Q: A tryptophan sits in a loop of the target site, close to a helix rich in alanine. The target is a DUF2849 domain-containing protein from Myxococcales, possibly just one domain of it, and the binder is a nanobody.

Target sequence: MARSRGTHFVITANRTDDGSAVYMRIDGSWAPRLREAWATASDAVRDAAVARARTQERVVCDPYSFKVVIGPEGPRATNVREQIRGVGPTSPLRRPDPALATRLSA

Starting nanobody: QVQLVESGGGLVQAGGSLRLSCAASGRTSSIRLMAWFRQAPGKEREFVAAVNKFGLTFYADSVKGRFTISRDNAKNTVFLQMNSLKPEDTAVYYCAAEGEGVGVYGSGDLDYWGQGTQVTVSS

Co-folded model of the target and the binder:
């Protein structure tokens, strides 16, 4: 019997006021960057979190979950759609210092 | 290295209330979320409620409005207040917890589980 490592999920949505992609933090707030997202391996907790996000229509819309891989810098998307959506056509001012390797930092 | 102990189960009439407790001990600072699951005879174990370390709560649709999960931050204890109990709520209730170990113990199940406490709701 093989015991596989669990798949992790994050909860994403679009901000109601500007449509930008956001990701649920562990405290229930919404982050602009995927690496700040809360990730869970539990299917039940994942589904309950999506249901909770559906009650926040004034803040976010179209919530859903997607699979991520957990790296040393946090959750990373593995499918192309979410990779593209995470960087978006409009982003906050990017710092010119590539040594920090931060995108969309506040 | 986290141990979970449930208490508060018992026999109660339909419409009644019961309060379950789950005390965590050991390396409790690593706990990010605590949850309740239940399993009725002949059925799959199902999610009931969860609360994370920031107090954000989650509920199964079948218990919303009747059950309330809460935590005592000082004592690493989670409670499940069960009101308006129905015979369908009869099950063994399990406490479970998710630790901090990202990717180390990820499985699809939570990392730590208690022994369970029986709740029986009679007509």
């Amino acid at each position: 019997m093989a015991r596989s490592r669990g798949t992790h999920f994050v909860i994403t949505a679009n901000r109601t006021d500007d449509g930008s992609a956001v990701y649920m933090r562990i405290d229930g707030s919404w982050a602009p960057r995927l690496r700040e997202a809360w990730a869970t391996a539990s299917d039940a907790v994942r589904d309950a979190a999506v249901a909770r996000a559906r009650t926040q229509e004034r803040v976010v819309c179209d919530p859903y979950s997607f699979k991520v891989v957990i790296g040393p810098e946090g959750p990373r998307a593995t499918n192309v759609r979410e990779q593209i959506r995470g960087v978006g056509p409009t982003s906050p001012l990017r710092r010119p210092d590539p040594a920090l390797a931060t995108r969309l930092s506040a | 290295q986290v141990q979970l102990v449930e208490s508060g189960g018992g026999l109660v009439q339909a419409g009644g209330s019961l309060r379950l407790s789950c005390a965590a001990s050991g390396r409790t600072s690593s706990i990010r979320l605590m949850a309740w699951f239940r399993q009725a005879p002949g059925k799959e174990r199902e999610f009931v409620a969860a609360v994370n370390k920031f107090g954000l709560t989650f509920y199964a649709d079948s218990v919303k409005g009747r059950f309330t999960i809460s935590r005592d931050n000082a004592k690493n204890t989670v409670f499940l207040q069960m009101n308006s109990l129905k015979p369908e709520d009869t099950a063994v209730y399990y406490c479970a917890a998710e630790g901090e170990g990202v990717g180390v113990y990820g499985s699809g199940d939570l990392d730590y589980w208690g022994q369970g406490t029986q709740v029986t709701v009679s007509s």

How should I read the results?

A: The structures and binding effects are all computational estimates, untested by experiment. Each round mutates the best design so far and is judged against it. Numbering runs straight along each chain, with no antibody scheme.

Q: Round 1 is L33→W in the binder's CDR1. Should I worry that it harms binding?

A: Yes, binding is predicted to worsen. L33 rests against V45 on the target's helix, whereas the tryptophan variant has no reliable bound pose. The double ring is probably too bulky there, and leucine stays.

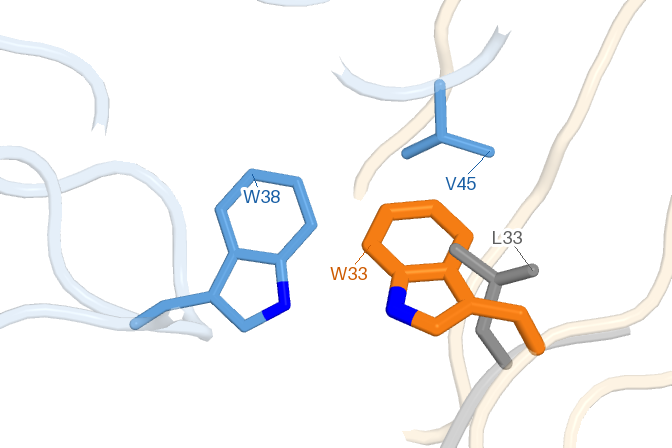
L33→W beside target W38 and V45, with the old side chain gray, the new one orange and target residues blue. The close-ups each come from a single predicted structure, whose polar contacts are dashed; only those that persist from model to model count as bonds in the text.

Q: How does R32→L, also in CDR1, compare with the starting design?

A: It comes out ahead in predicted binding and is carried forward. R32 lies against the target's hydrophobic I26, while the leucine has no consistent contact and the binder shifts position. Removing a charge near I26 may help, but the contacts don't explain the gain.

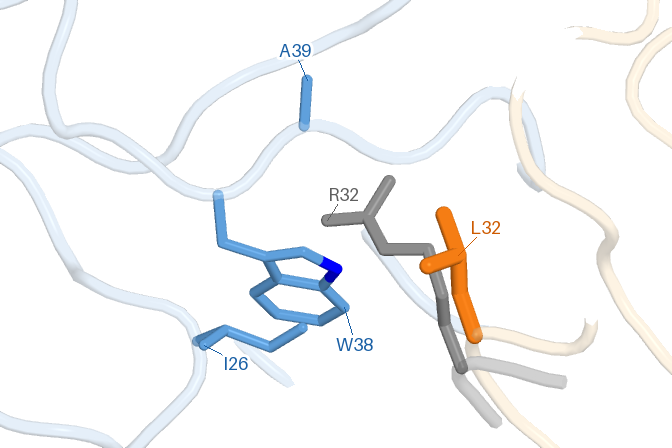
R32→L with target I26, W38 and A39.

Q: Does S107→D/L110→P, in CDR3, lose affinity?

A: Yes, predicted affinity falls sharply, and both mutations are dropped. S107 grazes the target's D43 and L110 leans on its S42, but the variant cannot be placed with confidence. Aspartate might repel D43 and proline might distort the loop. This round cannot separate the two.

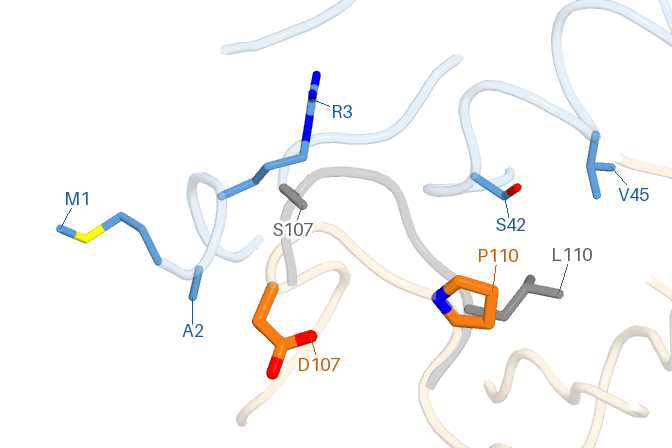
S107→D/L110→P, laid onto the earlier design's pose, with target R3, S42 and V45.

Q: Does the nanobody bind better with L33→Y?

A: No, it is predicted to bind far worse. Leucine's contact with target V45 again gives way to an uncertain pose. Both aromatic replacements lose ground, which suggests room for only a compact side chain, so L33 remains.

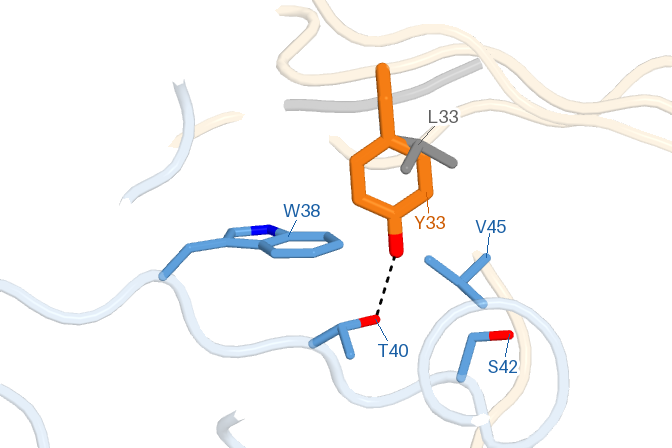
L33→Y with target W38, T40, S42 and V45.

Q: Does N52→T, in the binder's CDR2, help or hurt?

A: It helps greatly in the model, making this the best design so far. Asparagine hydrogen-bonds to the backbone of target I26. Threonine keeps that bond and also nestles against I26, as binder L32 and L56 now do too. It seems to suit the spot by offering a hydroxyl for the backbone and a methyl for the hydrophobic surface.

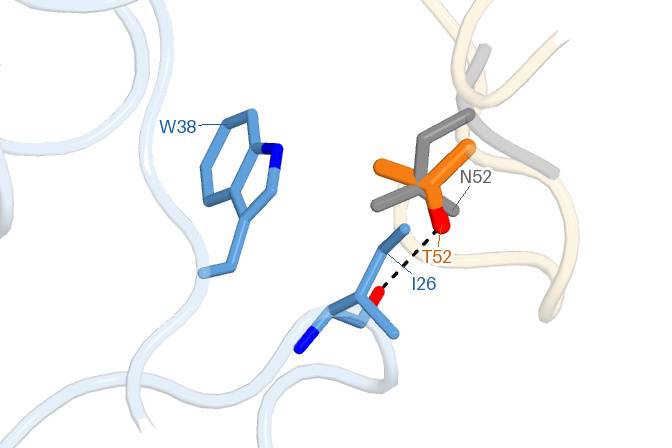
N52→T with target I26 and W38.

Q: With T52→W/Y105→Q, does the binder become less sticky?

A: Yes, much less by prediction, and neither mutation is kept. T52 bonds to and presses against target I26, while Y105 in CDR3 lies on target M1 and R3. The variant has no dependable pose. Replacing a small hydroxyl-bearing residue with tryptophan could disrupt the fit, but the glutamine may share the blame.

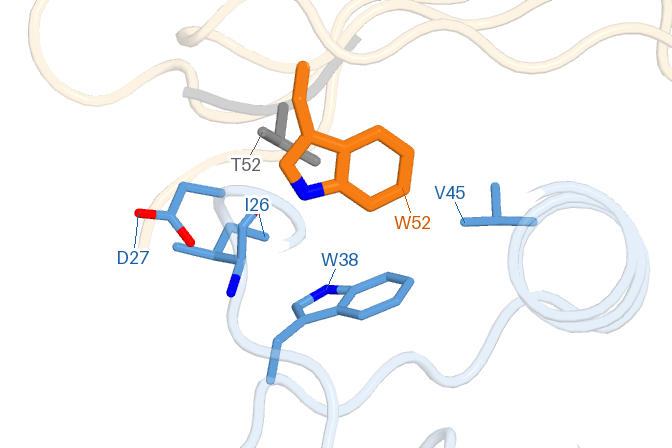
T52→W with target I26, D27, W38 and V45.

Q: Is L110→P on its own a threat to binding?

A: Yes, predicted binding weakens, so leucine stays. L110 sits against target S42, which proline only brushes. The shorter reach and constrained backbone probably make a poorer fit at this part of CDR3.

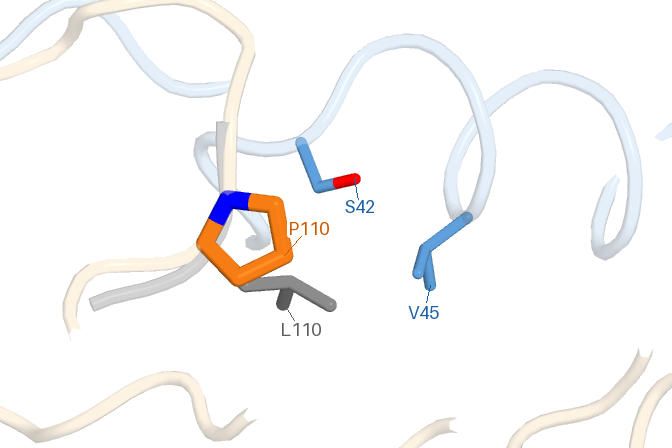
L110→P with target S42 and V45.

Q: Where does F58→W/L110→T stand against the best design so far?

A: Far behind in predicted binding, so it is set aside. F58 in CDR2 covers target W38, A48, A49 and R52, and L110 meets S42. With both changed, no trustworthy pose emerges. Tryptophan may crowd the helix and threonine may fall short of S42, though neither effect is isolated.

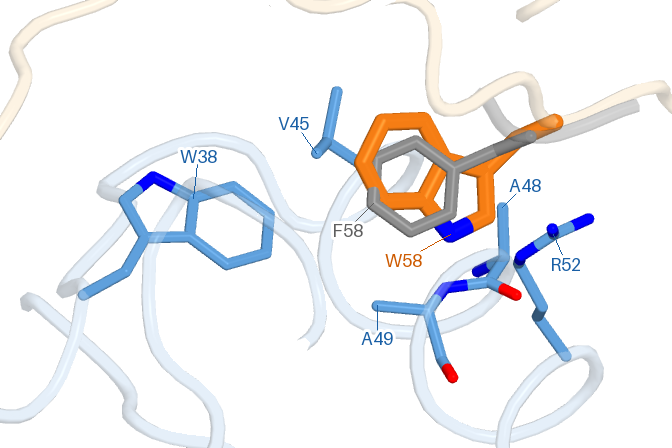
F58→W with target W38, V45, A48, A49 and R52.

Q: Does D109→E, in CDR3, cost any affinity?

A: No, predicted affinity is about the same. D109 has no lasting contact with the target, and the longer glutamate just skims A41. The same charge at the edge of the interface would be expected to change little, and the mutation is not adopted here.

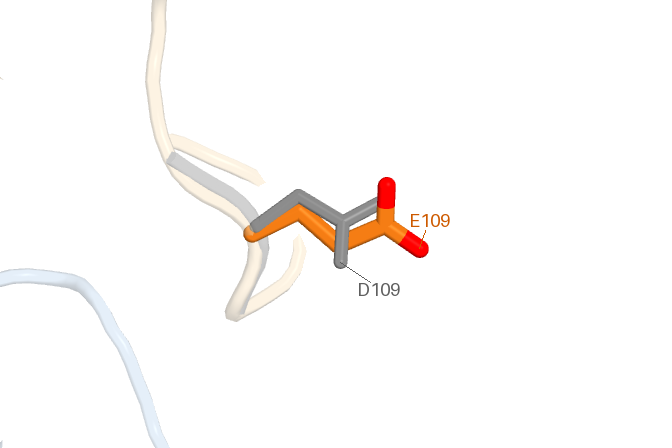
D109→E, with no target residue close enough to be drawn.

Q: Is binding better with F58→E?

A: No, it is predicted to be worse, and phenylalanine stays. Glutamate still touches target A48, A49 and R52, and forms a salt bridge with that arginine. It gives up target W38, which binder T52 and L56 pick up, and binder T57 loses its backbone hydrogen bond to R52. The salt bridge apparently cannot repay that loss and the cost of putting a charge against alanines.

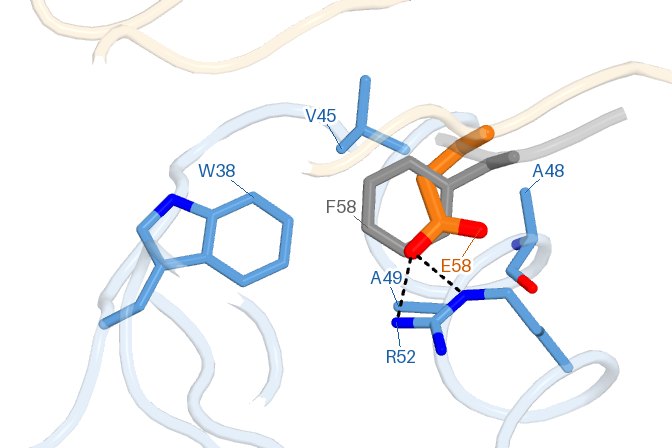
F58→E with target W38, A48, A49 and R52.

Q: Does F58→L/D109→E help or hurt?

A: It helps predicted binding, and both mutations go forward. Leucine keeps phenylalanine's contacts with target A48, A49 and R52 but leaves W38, which binder T52 and L56 now reach. Position 109 has no stable contact before or after. Since D109→E alone makes little difference, leucine is the likely cause. It may let CDR2 settle around W38 without bringing glutamate's charge.

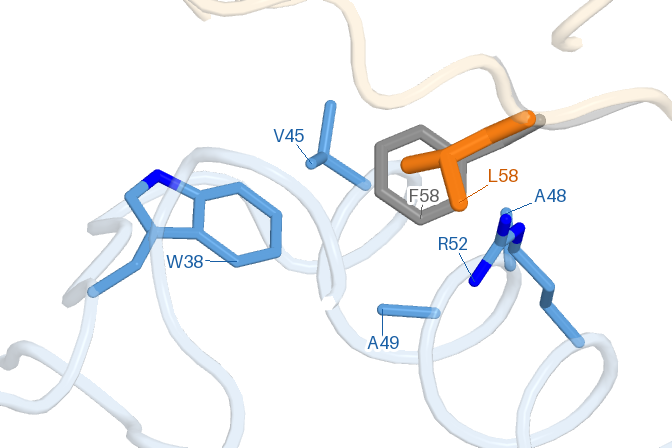
F58→L with target W38, A48, A49 and R52.

Q: Does E98→I, in CDR3, make the binder less sticky?

A: Yes, less sticky in the model, so E98 is retained. Glutamate lies against target T40 and hydrogen-bonds to it and to the backbone of A41. Isoleucine cannot make those side-chain bonds and has no regular contact.

The binder shifts, with its V102 reaching target I70 and its Y105 meeting A39 and G74. Meanwhile T52 leaves target W38, L110 leaves S42, and G108 loses its backbone bond to D43. E98 seems to be a polar anchor that holds these neighbors in place.

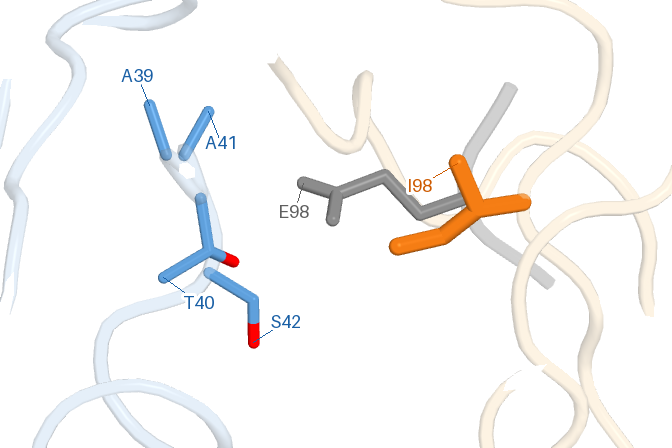
E98→I with target A39, T40, A41 and S42.

Q: Should I be concerned about L32→A/F54→M?

A: No, predicted binding hardly moves, and the best design so far stands. Alanine only grazes target I26, where leucine rests firmly. Methionine in CDR2 takes over phenylalanine's contacts with I26 and D27, while binder K53 gains I26 and V102 gains target I70. Both positions look tolerant, though their effects could be offsetting each other.

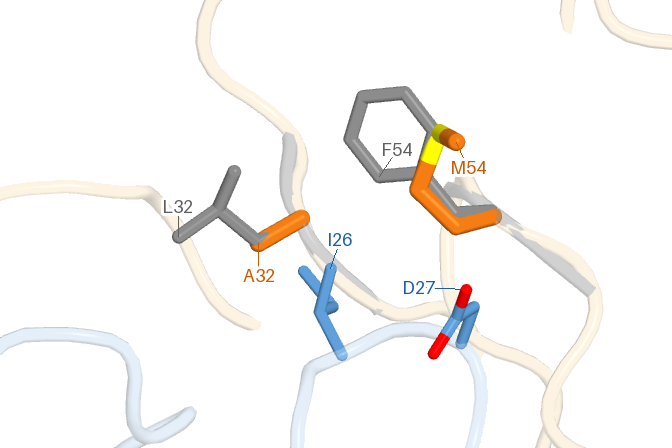
L32→A/F54→M with target I26 and D27.

Q: How does T52→S/L110→V measure up?

A: It trails in predicted binding and is discarded. Serine keeps threonine's hydrogen bond and contact with target I26 but loses W38, and valine no longer holds S42. The pose moves, taking binder L32 off I26 and switching G108's backbone bond from target D43 to H8, as binder V104 and S107 meet I70. Each mutation removes a carbon that may support the fit, and either could be responsible.

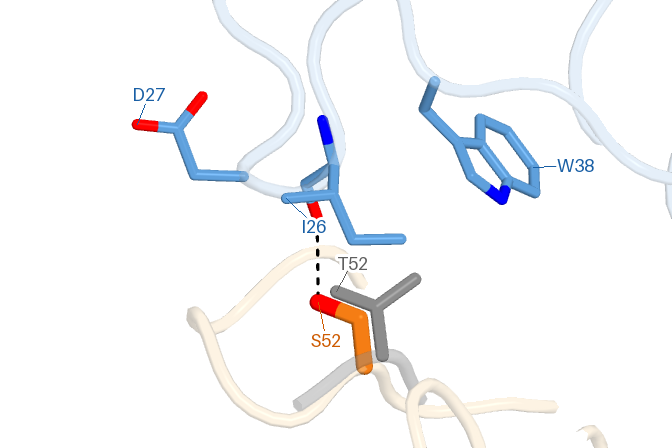
T52→S with target I26, D27 and W38.

Q: Does L56→I, in CDR2, give up affinity?

A: Yes, a large loss is predicted, so L56 stays. Leucine spans target I26, D27, G28, W38 and R52, while isoleucine keeps only G28 and R52. The two have the same mass, but isoleucine branches closer to the backbone, a shape that apparently cannot reach across to I26 and W38.

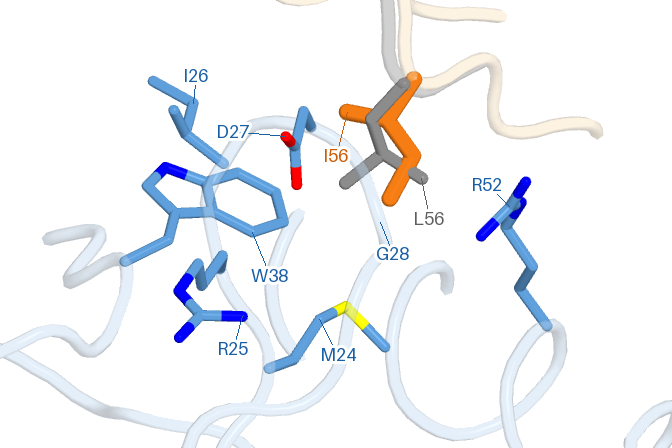
L56→I with target I26, D27, G28, W38 and R52.

Q: Does the combination L32→A/L56→I bind better than the best design so far?

A: No, it is modelled as far worse and is not kept. Alanine loosens position 32's hold on target I26. Isoleucine retains D27, G28 and R52 but again misses I26 and W38, while binder V102 gains target I70. L56→I causes a large drop by itself, so it probably accounts for this one.

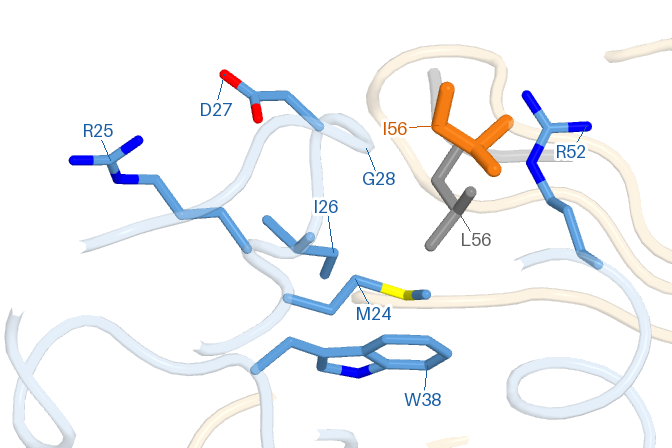
L56→I, from the double variant, with target I26, D27, G28, W38 and R52.

Q: Is L58→Y a help or a hindrance?

A: A severe hindrance to predicted binding, and leucine remains. L58 fits against target A48, A49 and R52, but tyrosine yields no convincing pose. Phenylalanine is accommodated here in earlier designs, so the ring alone is an unlikely explanation. The added hydroxyl may lack room or a bonding partner.

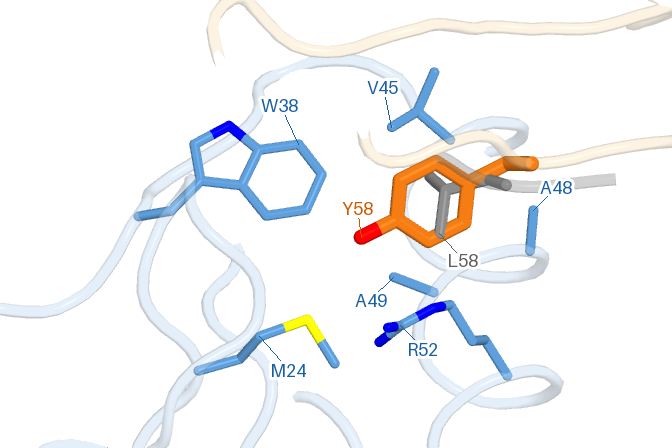
L58→Y with target W38, A48, A49 and R52.

Q: Is the binder any less sticky with L32→F/Y105→T?

A: No, it is predicted to be about equally sticky, and the pair is not adopted. Phenylalanine lies against target I26 as leucine does. Y105 only brushes target R3 and S4 in this design, and threonine makes no sustained contact. One contact is preserved and the other is marginal, which may explain the small effect.

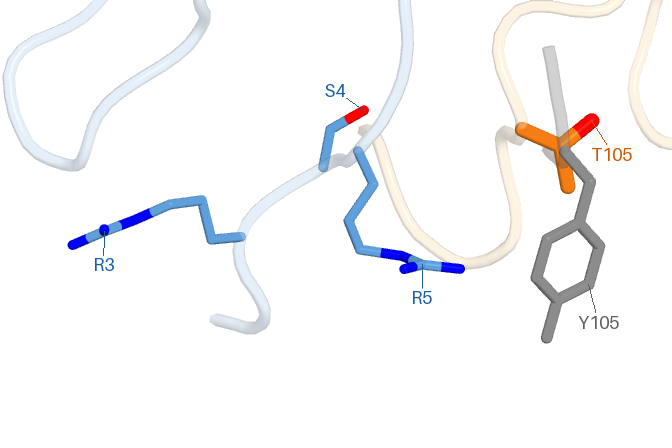
Y105→T with target R3, S4 and R5.

Q: Could V104→L, in CDR3, damage binding?

A: It is predicted to leave binding much as it is, so valine stays. V104 skims target S4, R5 and G6, and leucine skims R5 and G6. A larger hydrophobic side chain seems to find little to grip on this polar stretch.

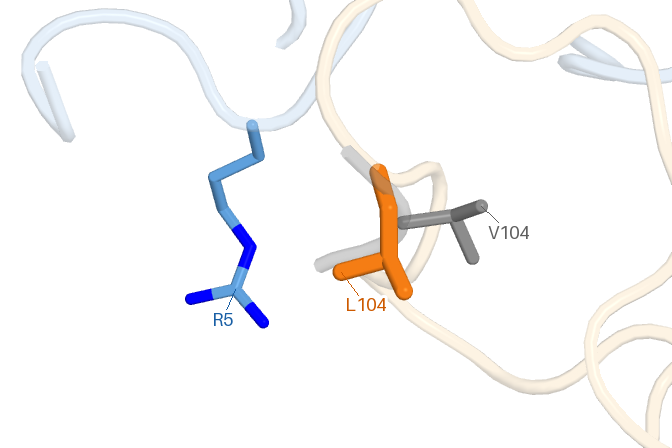
V104→L with target R5.

Q: Which design is best overall?

A: The one from round 11, carrying R32→L/N52→T/F58→L/D109→E. It is predicted to bind far better than the starting nanobody, and its interface is modelled with confidence.

Final nanobody: QVQLVESGGGLVQAGGSLRLSCAASGRTSSILLMAWFRQAPGKEREFVAAVTKFGLTLYADSVKGRFTISRDNAKNTVFLQMNSLKPEDTAVYYCAAEGEGVGVYGSGELDYWGQGTQVTVSS

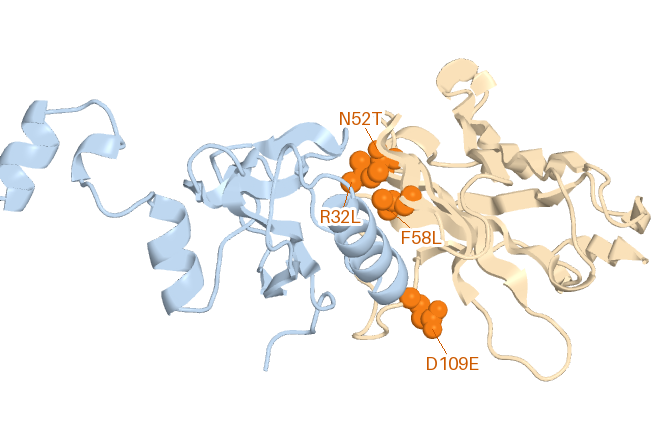
The whole final complex, with the target pale blue, the binder pale orange and the side chains that differ from the start as orange spheres.

Q: What does this target want from a binder?

A: The predictions favor a closely fitted CDR2 around target I26, W38 and the adjoining helix. At binder position 52 they prefer threonine, which combines a backbone hydrogen bond with hydrophobic contact. Position 56 needs leucine's shape to bridge I26, W38 and R52. Position 58 does best with a medium-sized nonpolar residue against A48 and A49, while the backbone of binder T57 bonds to target R52.

Around that core, binder L33 meets target W38 and V45, and framework residues F37 and F47 cover target A44, with F47 also on A48. In CDR3, the models favor glutamate at 98 for hydrogen bonds to target T40 and A41, and leucine at 110 against S42, beside the backbone bond from binder G108 to target D43. Binder position 32 prefers leucine to arginine but otherwise looks forgiving, as do 54, 104, 105 and 109 for the replacements in the level rounds.

The predictions argue against large aromatics at 33, isoleucine at 56 or 98, tyrosine at 58 and proline at 110. They also disfavor glutamate at 58, even though it makes a salt bridge.